# Design review: a minibinder against a Xanthocytophaga TonB family protein

The target is a TonB family protein from Xanthocytophaga, and the sequence shown may be a single domain of it. The site spans several strands, together with nearby loops and part of a helix. The binder is a 63-residue miniprotein.

Target sequence: MKADFQFNAWAKIYGTMCLAGLGMALPANAQTASAPKADLIFVDEEAHPKNGLDAFYKHVRENLKYPEAALAAGTQGRVFVQFVVLANGSIEDIKVIRGIGNGCDEEAIRLVKSSPEWLPAKYHGKAIATEVSLPIRFSTTKE

Starting binder: SGYIFPTGPPNDPEYVKRVIEWLAMMLEDDDIDDKFIDKIVEKYGLENNREKIKEYLKEKRKQ

Backbone model:
């Protein structure tokens, strides 16, 4: 069913930005690679859903399909999902960095994949790829 | 909003404050443990503030 993300997507975005003053392996790239912790700056505008976080979570509430195994087991909690919003606004490298199991982790990934449009972070007037991390809550007693 | 994890320079006090606030929001339901906090600290370069972050979050959870 799944070839879950290898970490190869990280290399696609950040690996090409290594400065090689010794080598000629360039294309010029709008984003500067540095340390593995690429989100270590204050950006001018963070990556965000085009119509705001409220619209994103409305999408989650309206489209969340509680897994049968999770209902049967009474599983509730937050799935913490991490993904990259590219400079063009597309989403890549979706992974669960803290899950609750019983199908909820996969459902959280599906909800991110089907999310309305995202806008990239901006730094010094330029769109850049950044990592987004946010929770998706599974609750049988809340809206 | 407050649900997206903040970006910023790891030793800037304002950034550390934003990280603590985000993590405290996650603790309302006791969903976050020290392992997750340690993962966040290591990922975002917050090692110099690890114990401060954990200590503050522990006090919040007692309320």
């Amino acid at each position: 069913m799944k070839a879950d993300f290898q970490f190869n997507a990280w290399a696609k975005i950040y690996g090409t930005m290594c400065l090689a003053g010794l080598g000629m392996a360039l294309p010029a790239n709008a984003q500067t690679a540095s340390a593995p912790k690429a989100d270590l700056i204050f950006v001018d505008e963070e990556a965000h859903p085009k119509n705001g976080l409220d619209a994103f979570y409305k999408h989650v509430r309206e489209n969340l399909k509680y897994p049968e195994a999770a209902l049967a087991a009474g599983t509730q909690g937050r799935v913490f999902v991490q993904f990259v919003v590219l400079a063009n606004g597309s989403i890549e490298d979706i992974k669960v960095i803290r899950g609750i199991g019983n199908g909820c982790d996969e459902e959280a990934i599906r909800l991110v994949k089907s999310s309305p449009e995202w806008l990239p972070a901006k730094y010094h007037g330029k769109a850049i790829a950044t990592e987004v991390s946010l929770p998706i809550r599974f609750s049988t007693t809340k809206e | 909003s407050g649900y997206i994890f903040p970006t910023g320079p790891p030793n800037d006090p304002e950034y550390v404050k934003r990280v603590i606030e985000w993590l405290a929001m996650m603790l309302e339901d006791d969903d976050i443990d020290d392992k997750f906090i340690d993962k966040i600290v290591e990922k975002y370069g917050l090692e110099n503030n690890r114990e401060k972050i954990k200590e503050y979050l522990k006090e919040k959870r007692k309320q």

In the starting design, the binder's N-terminal loop runs along the target, making backbone hydrogen bonds with target Ser133, Asp39 and Ile41. Its first helix lies against target Phe42, Phe80 and Pro135. An acidic loop then passes target Arg78 and Arg98, and the second helix reaches target Phe80 and Ile97.

All structures and outcomes here are computed predictions, and none has been tested by experiment. Each trial mutates the running best and is compared with it.

## 1. Y3H/W22S

Binder Tyr3, in the N-terminal loop, only brushes target Leu53, Tyr57 and Ser133 through Pro135. Binder Trp22, in the first helix, rests against target Phe80. In our computational screen, Y3H/W22S is predicted to weaken binding greatly, and the starting design remains the running best.

The variant cannot be placed reliably on the target. Replacing a large indole with serine plausibly leaves target Phe80 uncovered, but the two mutations' effects cannot be separated.

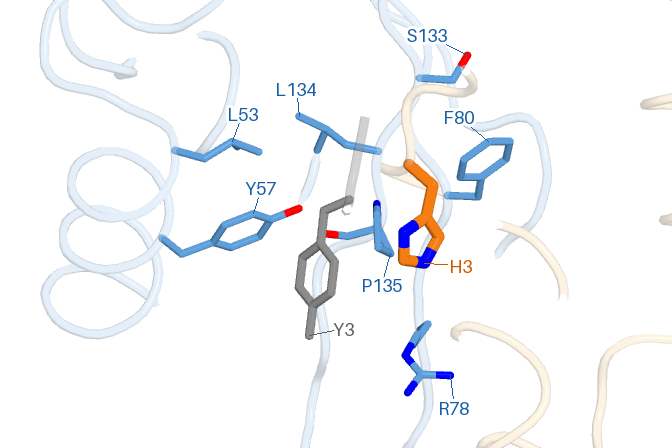
Y3H is laid onto the earlier design's pose near target Leu53, Tyr57 and Pro135, with the old side chain gray, the new one orange and target residues blue. In every panel, a dashed line is a polar contact in that particular model; only those that persist from model to model count as bonds in the text.

## 2. I4L

Binder Ile4, in the N-terminal loop, sits in a hydrophobic cluster of target Leu53, Trp118 and Val132. The prediction for I4L on this target is a probable impairment, so Ile4 stays.

No dependable binding mode emerges. Leucine matches isoleucine in size but branches one carbon farther from the backbone, which suggests that shape matters here as well as hydrophobicity.

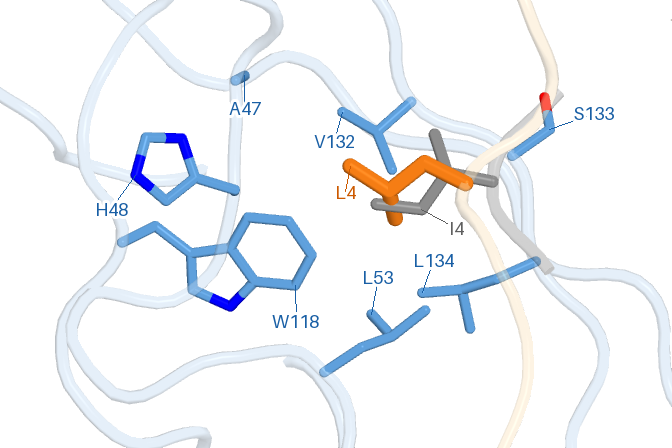
I4L is shown with target Leu53, Trp118 and Val132.

## 3. D12H

Binder Asp12, in the loop just before the first helix, lies against target Phe42. After D12H, the predicted affinity for the target is higher, and the variant becomes the running best.

His12 still touches target Phe42, and the pose shifts so that binder Pro9 gains contact with target Leu40 and binder Arg18 with target Phe42. An imidazole ring is probably a better neighbor for a phenyl ring than a carboxylate is, though the gain may also come from the shift.

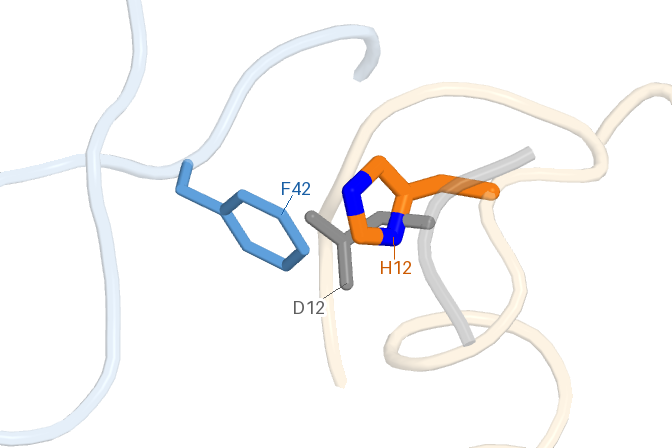
D12H is shown beside target Phe42.

## 4. K39M

In the running best, binder Lys39 of the second helix only grazes target Ile97. In our computational screen, K39M is predicted to leave binding about unchanged, and it is not carried forward.

Met39 does settle against target Ile97, a reasonable pairing of nonpolar side chains, but the added contact brings no clear benefit in this design.

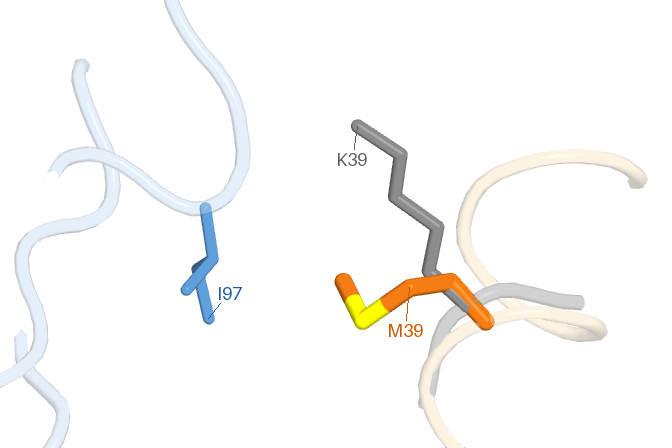
K39M is shown beside target Ile97.

## 5. I4H/R18F

Binder Ile4 nestles among target Leu53, Trp118 and Val132, while binder Arg18, in the first helix, leans on target Phe42. The modelled verdict on I4H/R18F is a probable impairment, and a large one. Neither mutation is kept.

The variant's position on the target is uncertain. A polar histidine likely suits the hydrophobic cluster poorly, although R18F may share the responsibility.

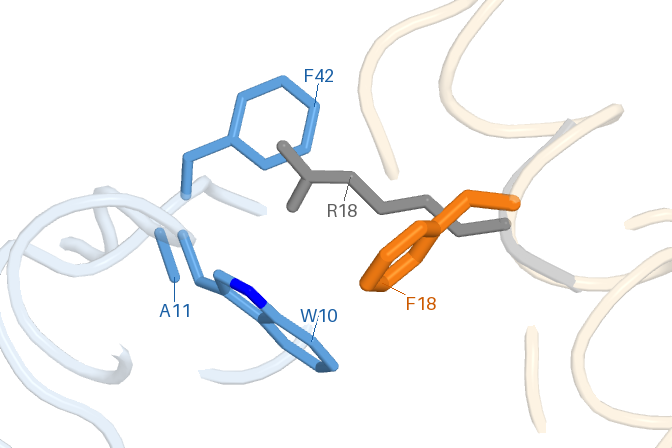
R18F is laid onto the earlier design's pose, with target Trp10, Ala11 and Phe42.

## 6. F36Y

Binder Phe36, in the second helix, contacts target Phe80 and Arg98. After F36Y, the computed affinity for the target is lower, so Phe36 is retained.

Tyr36 touches the same residues, so the contacts alone do not explain the loss. One possibility is that the added hydroxyl is partly buried without a good hydrogen-bond partner.

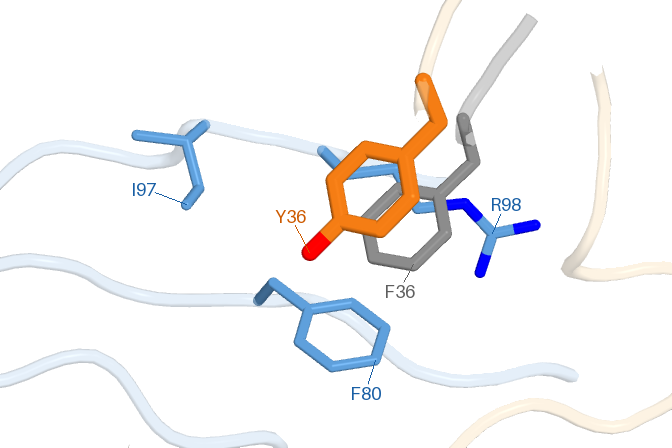
F36Y is shown with target Phe80, Ile97 and Arg98.

## 7. D30Y

Binder Asp30 lies in the acidic loop between the helices and has no consistent contact with the target. In our computational screen, D30Y is predicted to weaken binding, and the running best stands.

Tyr30 finds no lasting partner either, while binder Met26 loses both its packing and its backbone hydrogen bond with target Arg78. The effect seems indirect, perhaps through a change in loop shape or less negative charge near the target's arginines.

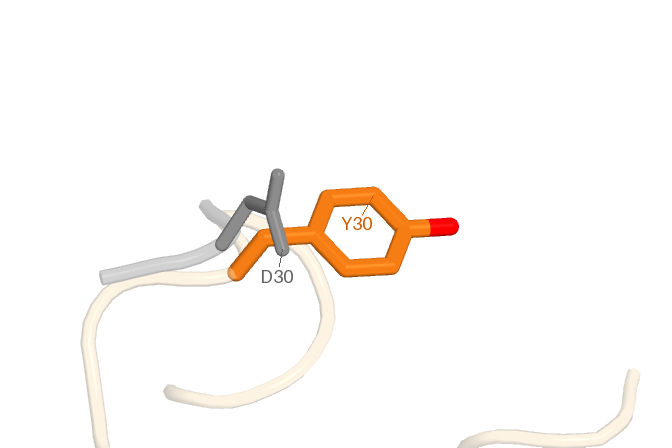
D30Y is shown with no target residue near enough to be drawn.

## 8. P9N

Binder Pro9, in the N-terminal loop, fits against target Leu40, Ile41 and Phe42. For P9N on this target, the prediction is a probable large impairment, and Pro9 stays.

The variant has no well-defined pose. Asparagine is polar and more flexible than proline, so it may give up both a nonpolar contact and a restraint on the loop.

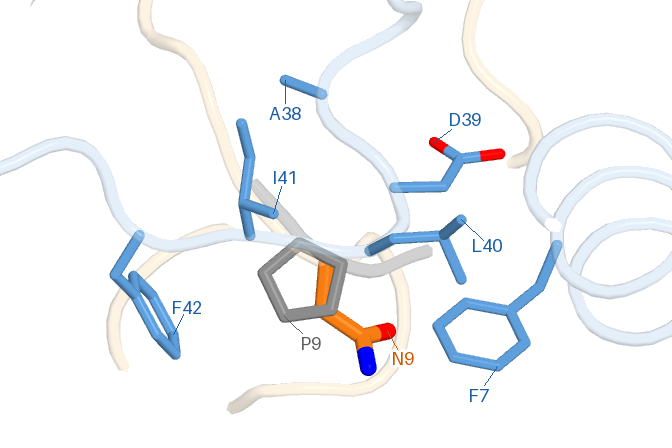
P9N is shown with target Asp39, Leu40, Ile41 and Phe42.

## 9. Y15W

Binder Tyr15, in the first helix, presses against target Phe42. After Y15W, the expected affinity for the target is much lower, and the mutation is dropped.

The modelled complex is too uncertain for its contacts to be read. Binder Pro9, His12 and Arg18 also gather around target Phe42, so there may be no room for the larger indole.

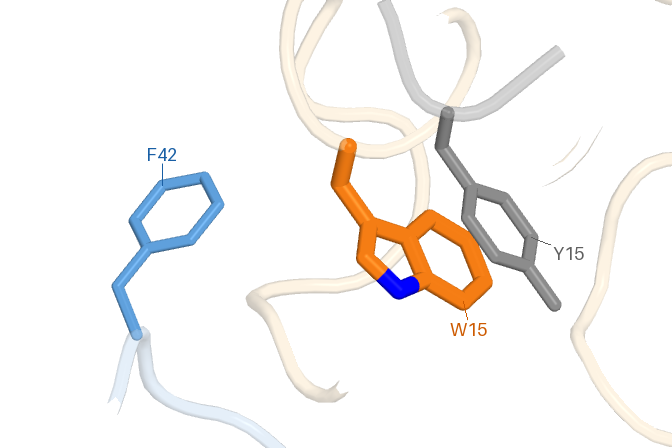
Y15W is shown beside target Phe42.

## 10. P9I

This trial puts isoleucine at binder Pro9, whose ring meets target Leu40, Ile41 and Phe42. In our computational screen, P9I is predicted to weaken binding sharply, leaving the running best as it is.

No reliable pose is found. Since a polar and a hydrophobic replacement both fare badly, proline's compact ring and restricted backbone are the likely requirement.

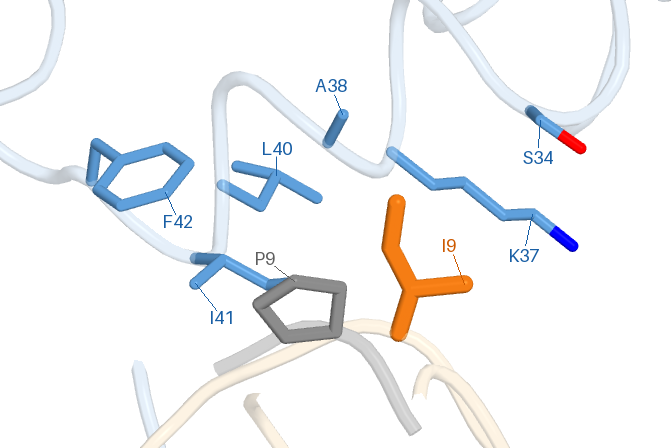
P9I is shown with target Leu40, Ile41 and Phe42.

## 11. D31G/I40N

Binder Asp31, in the acidic loop, lies against target Arg78 and Arg98 and forms salt bridges with both. It also hydrogen-bonds to the backbone of target Arg78 and, through its own backbone, to target Arg98. Binder Ile40, in the second helix, makes no persistent target contact. The computed result for D31G/I40N is a probable severe impairment, and neither mutation is kept.

The variant cannot be docked with confidence. Glycine removes the carboxylate that pairs with the arginines, and Asn40 might disturb the binder's own packing. Either could account for the loss.

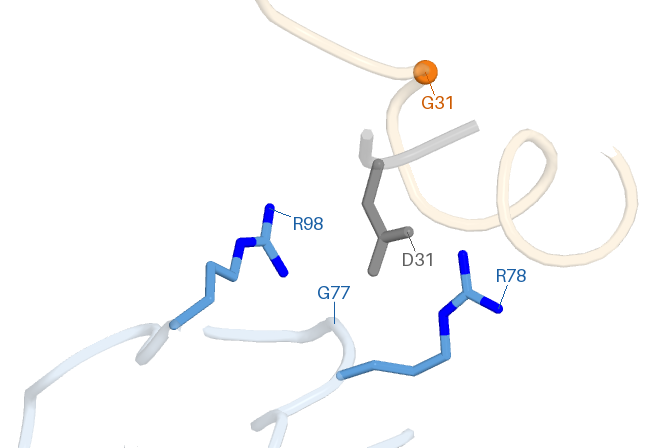
D31G is laid onto the earlier design's pose, with target Gly77, Arg78 and Arg98.

## 12. P9N/W22F

Binder Pro9 touches the target loop from Leu40 to Phe42, and binder Trp22 touches target Phe80. After P9N/W22F, the predicted affinity for the target is far lower, so both original residues remain.

The binding mode is unresolved. P9N alone causes a large predicted loss in trial 8, so this result says little about whether phenylalanine could replace binder Trp22.

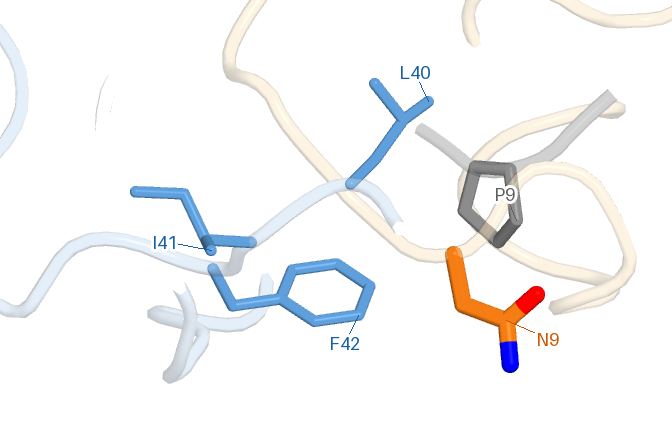
P9N is shown beside target Leu40, Ile41 and Phe42.

## 13. G2N/Y3L

Near the binder's N-terminus, Gly2 skims target Leu53, Tyr57 and Pro135, and binder Tyr3 lightly touches target Tyr57 and Ser133 through Pro135. In our computational screen, G2N/Y3L is predicted to strengthen binding, and both mutations join D12H in the running best.

Binder Leu3 now packs against target Tyr57 and Pro135, whereas binder Asn2 only brushes target Leu53. The smaller leucine may fit this nonpolar surface more closely than tyrosine, but neither mutation is tested alone, so the credit belongs to the pair.

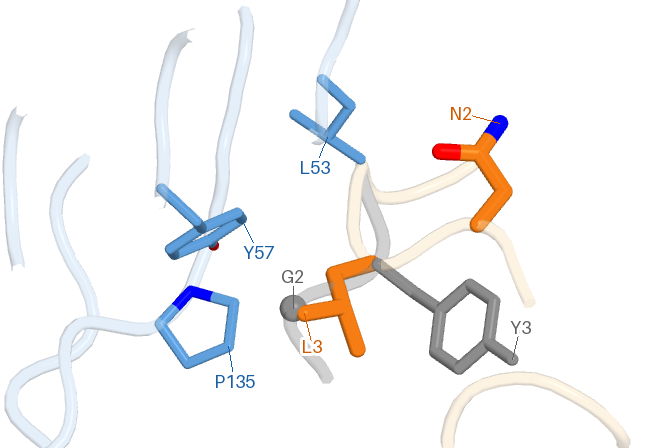
G2N/Y3L is shown with target Leu53, Tyr57 and Pro135.

## 14. I4F

Binder Ile4 still lies among target Leu53, Trp118 and Val132. The prediction for I4F is a probable major impairment, and isoleucine stays.

The variant has no trustworthy placement. Phenylalanine is hydrophobic, but its broad, rigid ring is probably the wrong shape for the space that isoleucine occupies.

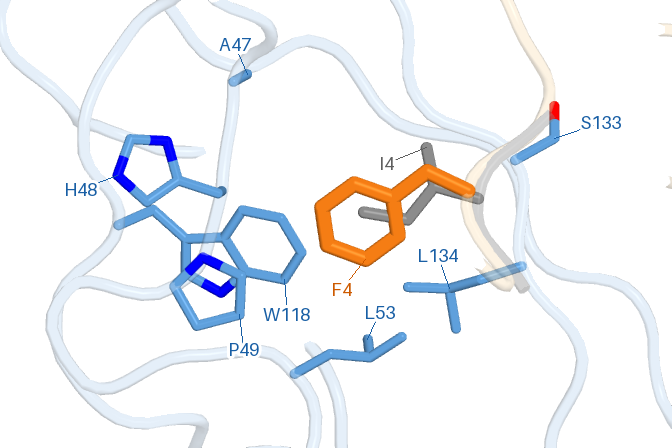
I4F is shown with target Pro49, Leu53, Trp118 and Leu134.

## 15. L3Y/H12Y

Binder Leu3 rests on target Tyr57 and Pro135, and binder His12 on target Phe42. After L3Y/H12Y, the modelled affinity for the target is much lower, and the running best is unchanged.

No clear pose results. Restoring Tyr3 may undo the packing seen in trial 13, and Tyr12 may crowd the group around target Phe42. Their separate contributions are unknown.

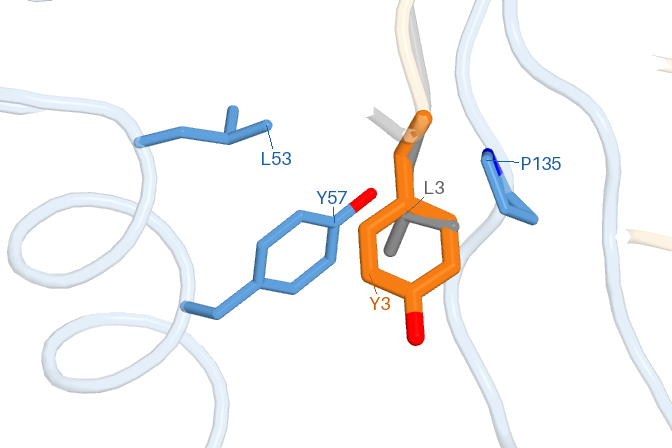
L3Y is laid onto the earlier design's pose, with target Leu53, Tyr57 and Pro135.

## 16. K39M

In the current running best, binder Lys39 hydrogen-bonds to the backbone of target Ile97. In our computational screen, K39M is predicted to strengthen binding, and this variant becomes the running best.

Met39 trades that hydrogen bond for packing against target Ile97. Elsewhere, binder Met26 stops packing against target Arg78, as does binder Asp31 against target Arg98. Nonpolar contact may be worth more here than lysine's hydrogen bond, yet the same mutation makes the same contact in trial 4 without a gain. The backgrounds differ only by G2N/Y3L, so the benefit appears to depend on context in a way the contacts do not explain.

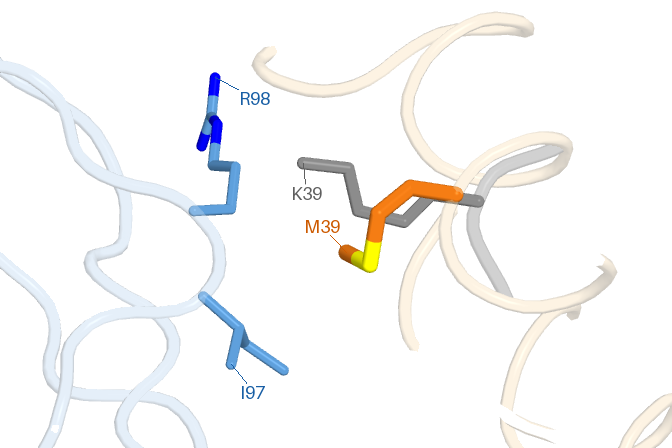
K39M is shown with target Ile97 and Arg98.

## 17. I4A

This trial places alanine at binder Ile4, which contacts target Leu53, Trp118 and Val132. For I4A on this target, the computed outcome is a probable large impairment, and the mutation is discarded.

Ala4 scarcely reaches target Leu53, Val132 and Ser133, and the contact with target Trp118 is gone. Binder Thr7 also loses its packing with target Glu46, and binder Asp31 with target Gly77. A methyl group likely leaves the cluster underfilled, loosening the interface farther away.

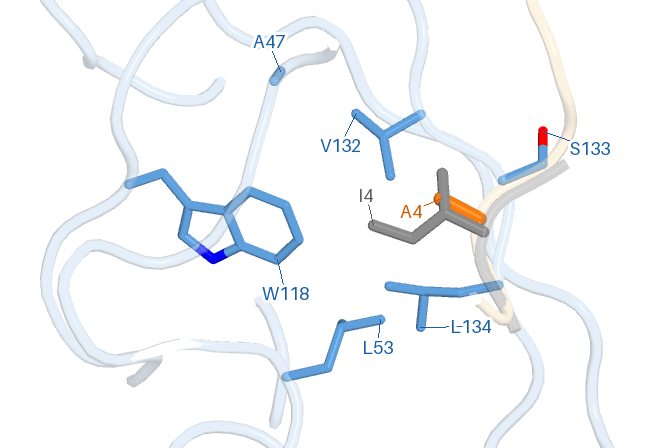
I4A is shown with target Leu53, Trp118 and Val132.

## The best design and what the target wants

The overall best is the design from trial 16, which carries G2N/Y3L/D12H/K39M. It is predicted to bind far better than the starting design, with a confidently modelled interface.

Final binder: SNLIFPTGPPNHPEYVKRVIEWLAMMLEDDDIDDKFIDMIVEKYGLENNREKIKEYLKEKRKQ

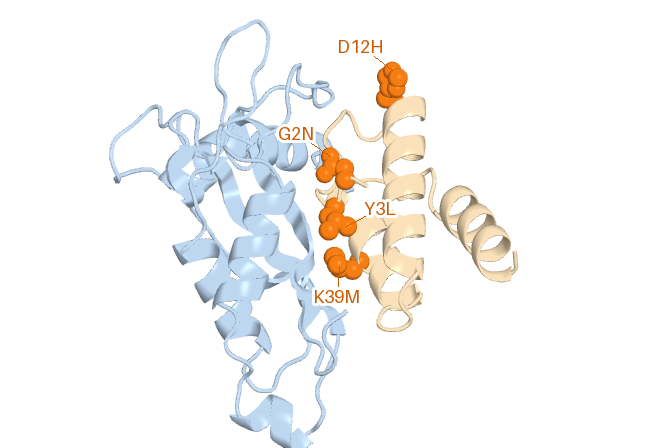
The whole final complex is shown with the target pale blue, the binder pale orange and the side chains that differ from the start as orange spheres.

The predictions favor a closely fitted N-terminal loop. Binder position 4 wants isoleucine against target Leu53, Trp118 and Val132: leucine is worse, and phenylalanine and alanine are far worse. Binder position 9 wants proline against target Leu40 to Phe42, with neither asparagine nor isoleucine serving as a substitute. Binder Leu3, favored together with Asn2, covers target Tyr57 and Pro135, while binder Phe5 keeps its backbone hydrogen bond with target Ser133.

Around target Phe42, the predictions favor histidine over aspartate at binder position 12 and tyrosine over tryptophan at 15. Target Phe80 is met by hydrophobic binder residues, namely Trp22, Met26, Ile32 and Phe36, and even an added hydroxyl at 36 is disfavored. Methionine at binder position 39 suits target Ile97, though its benefit shows only alongside G2N/Y3L.

The modelled polar interface pairs binder Asp29 with target Arg78 and Arg137, and binder Asp31 with target Arg78 and Arg98, while binder Lys43 and Tyr44 hydrogen-bond to target Gln82. None of these binder residues is tested alone, but both trials that remove an aspartate from the acidic loop fare worse. Overall, the predictions favor keeping that loop acidic, preserving the shapes of binder Ile4 and Pro9, and avoiding larger aromatic rings around target Phe42.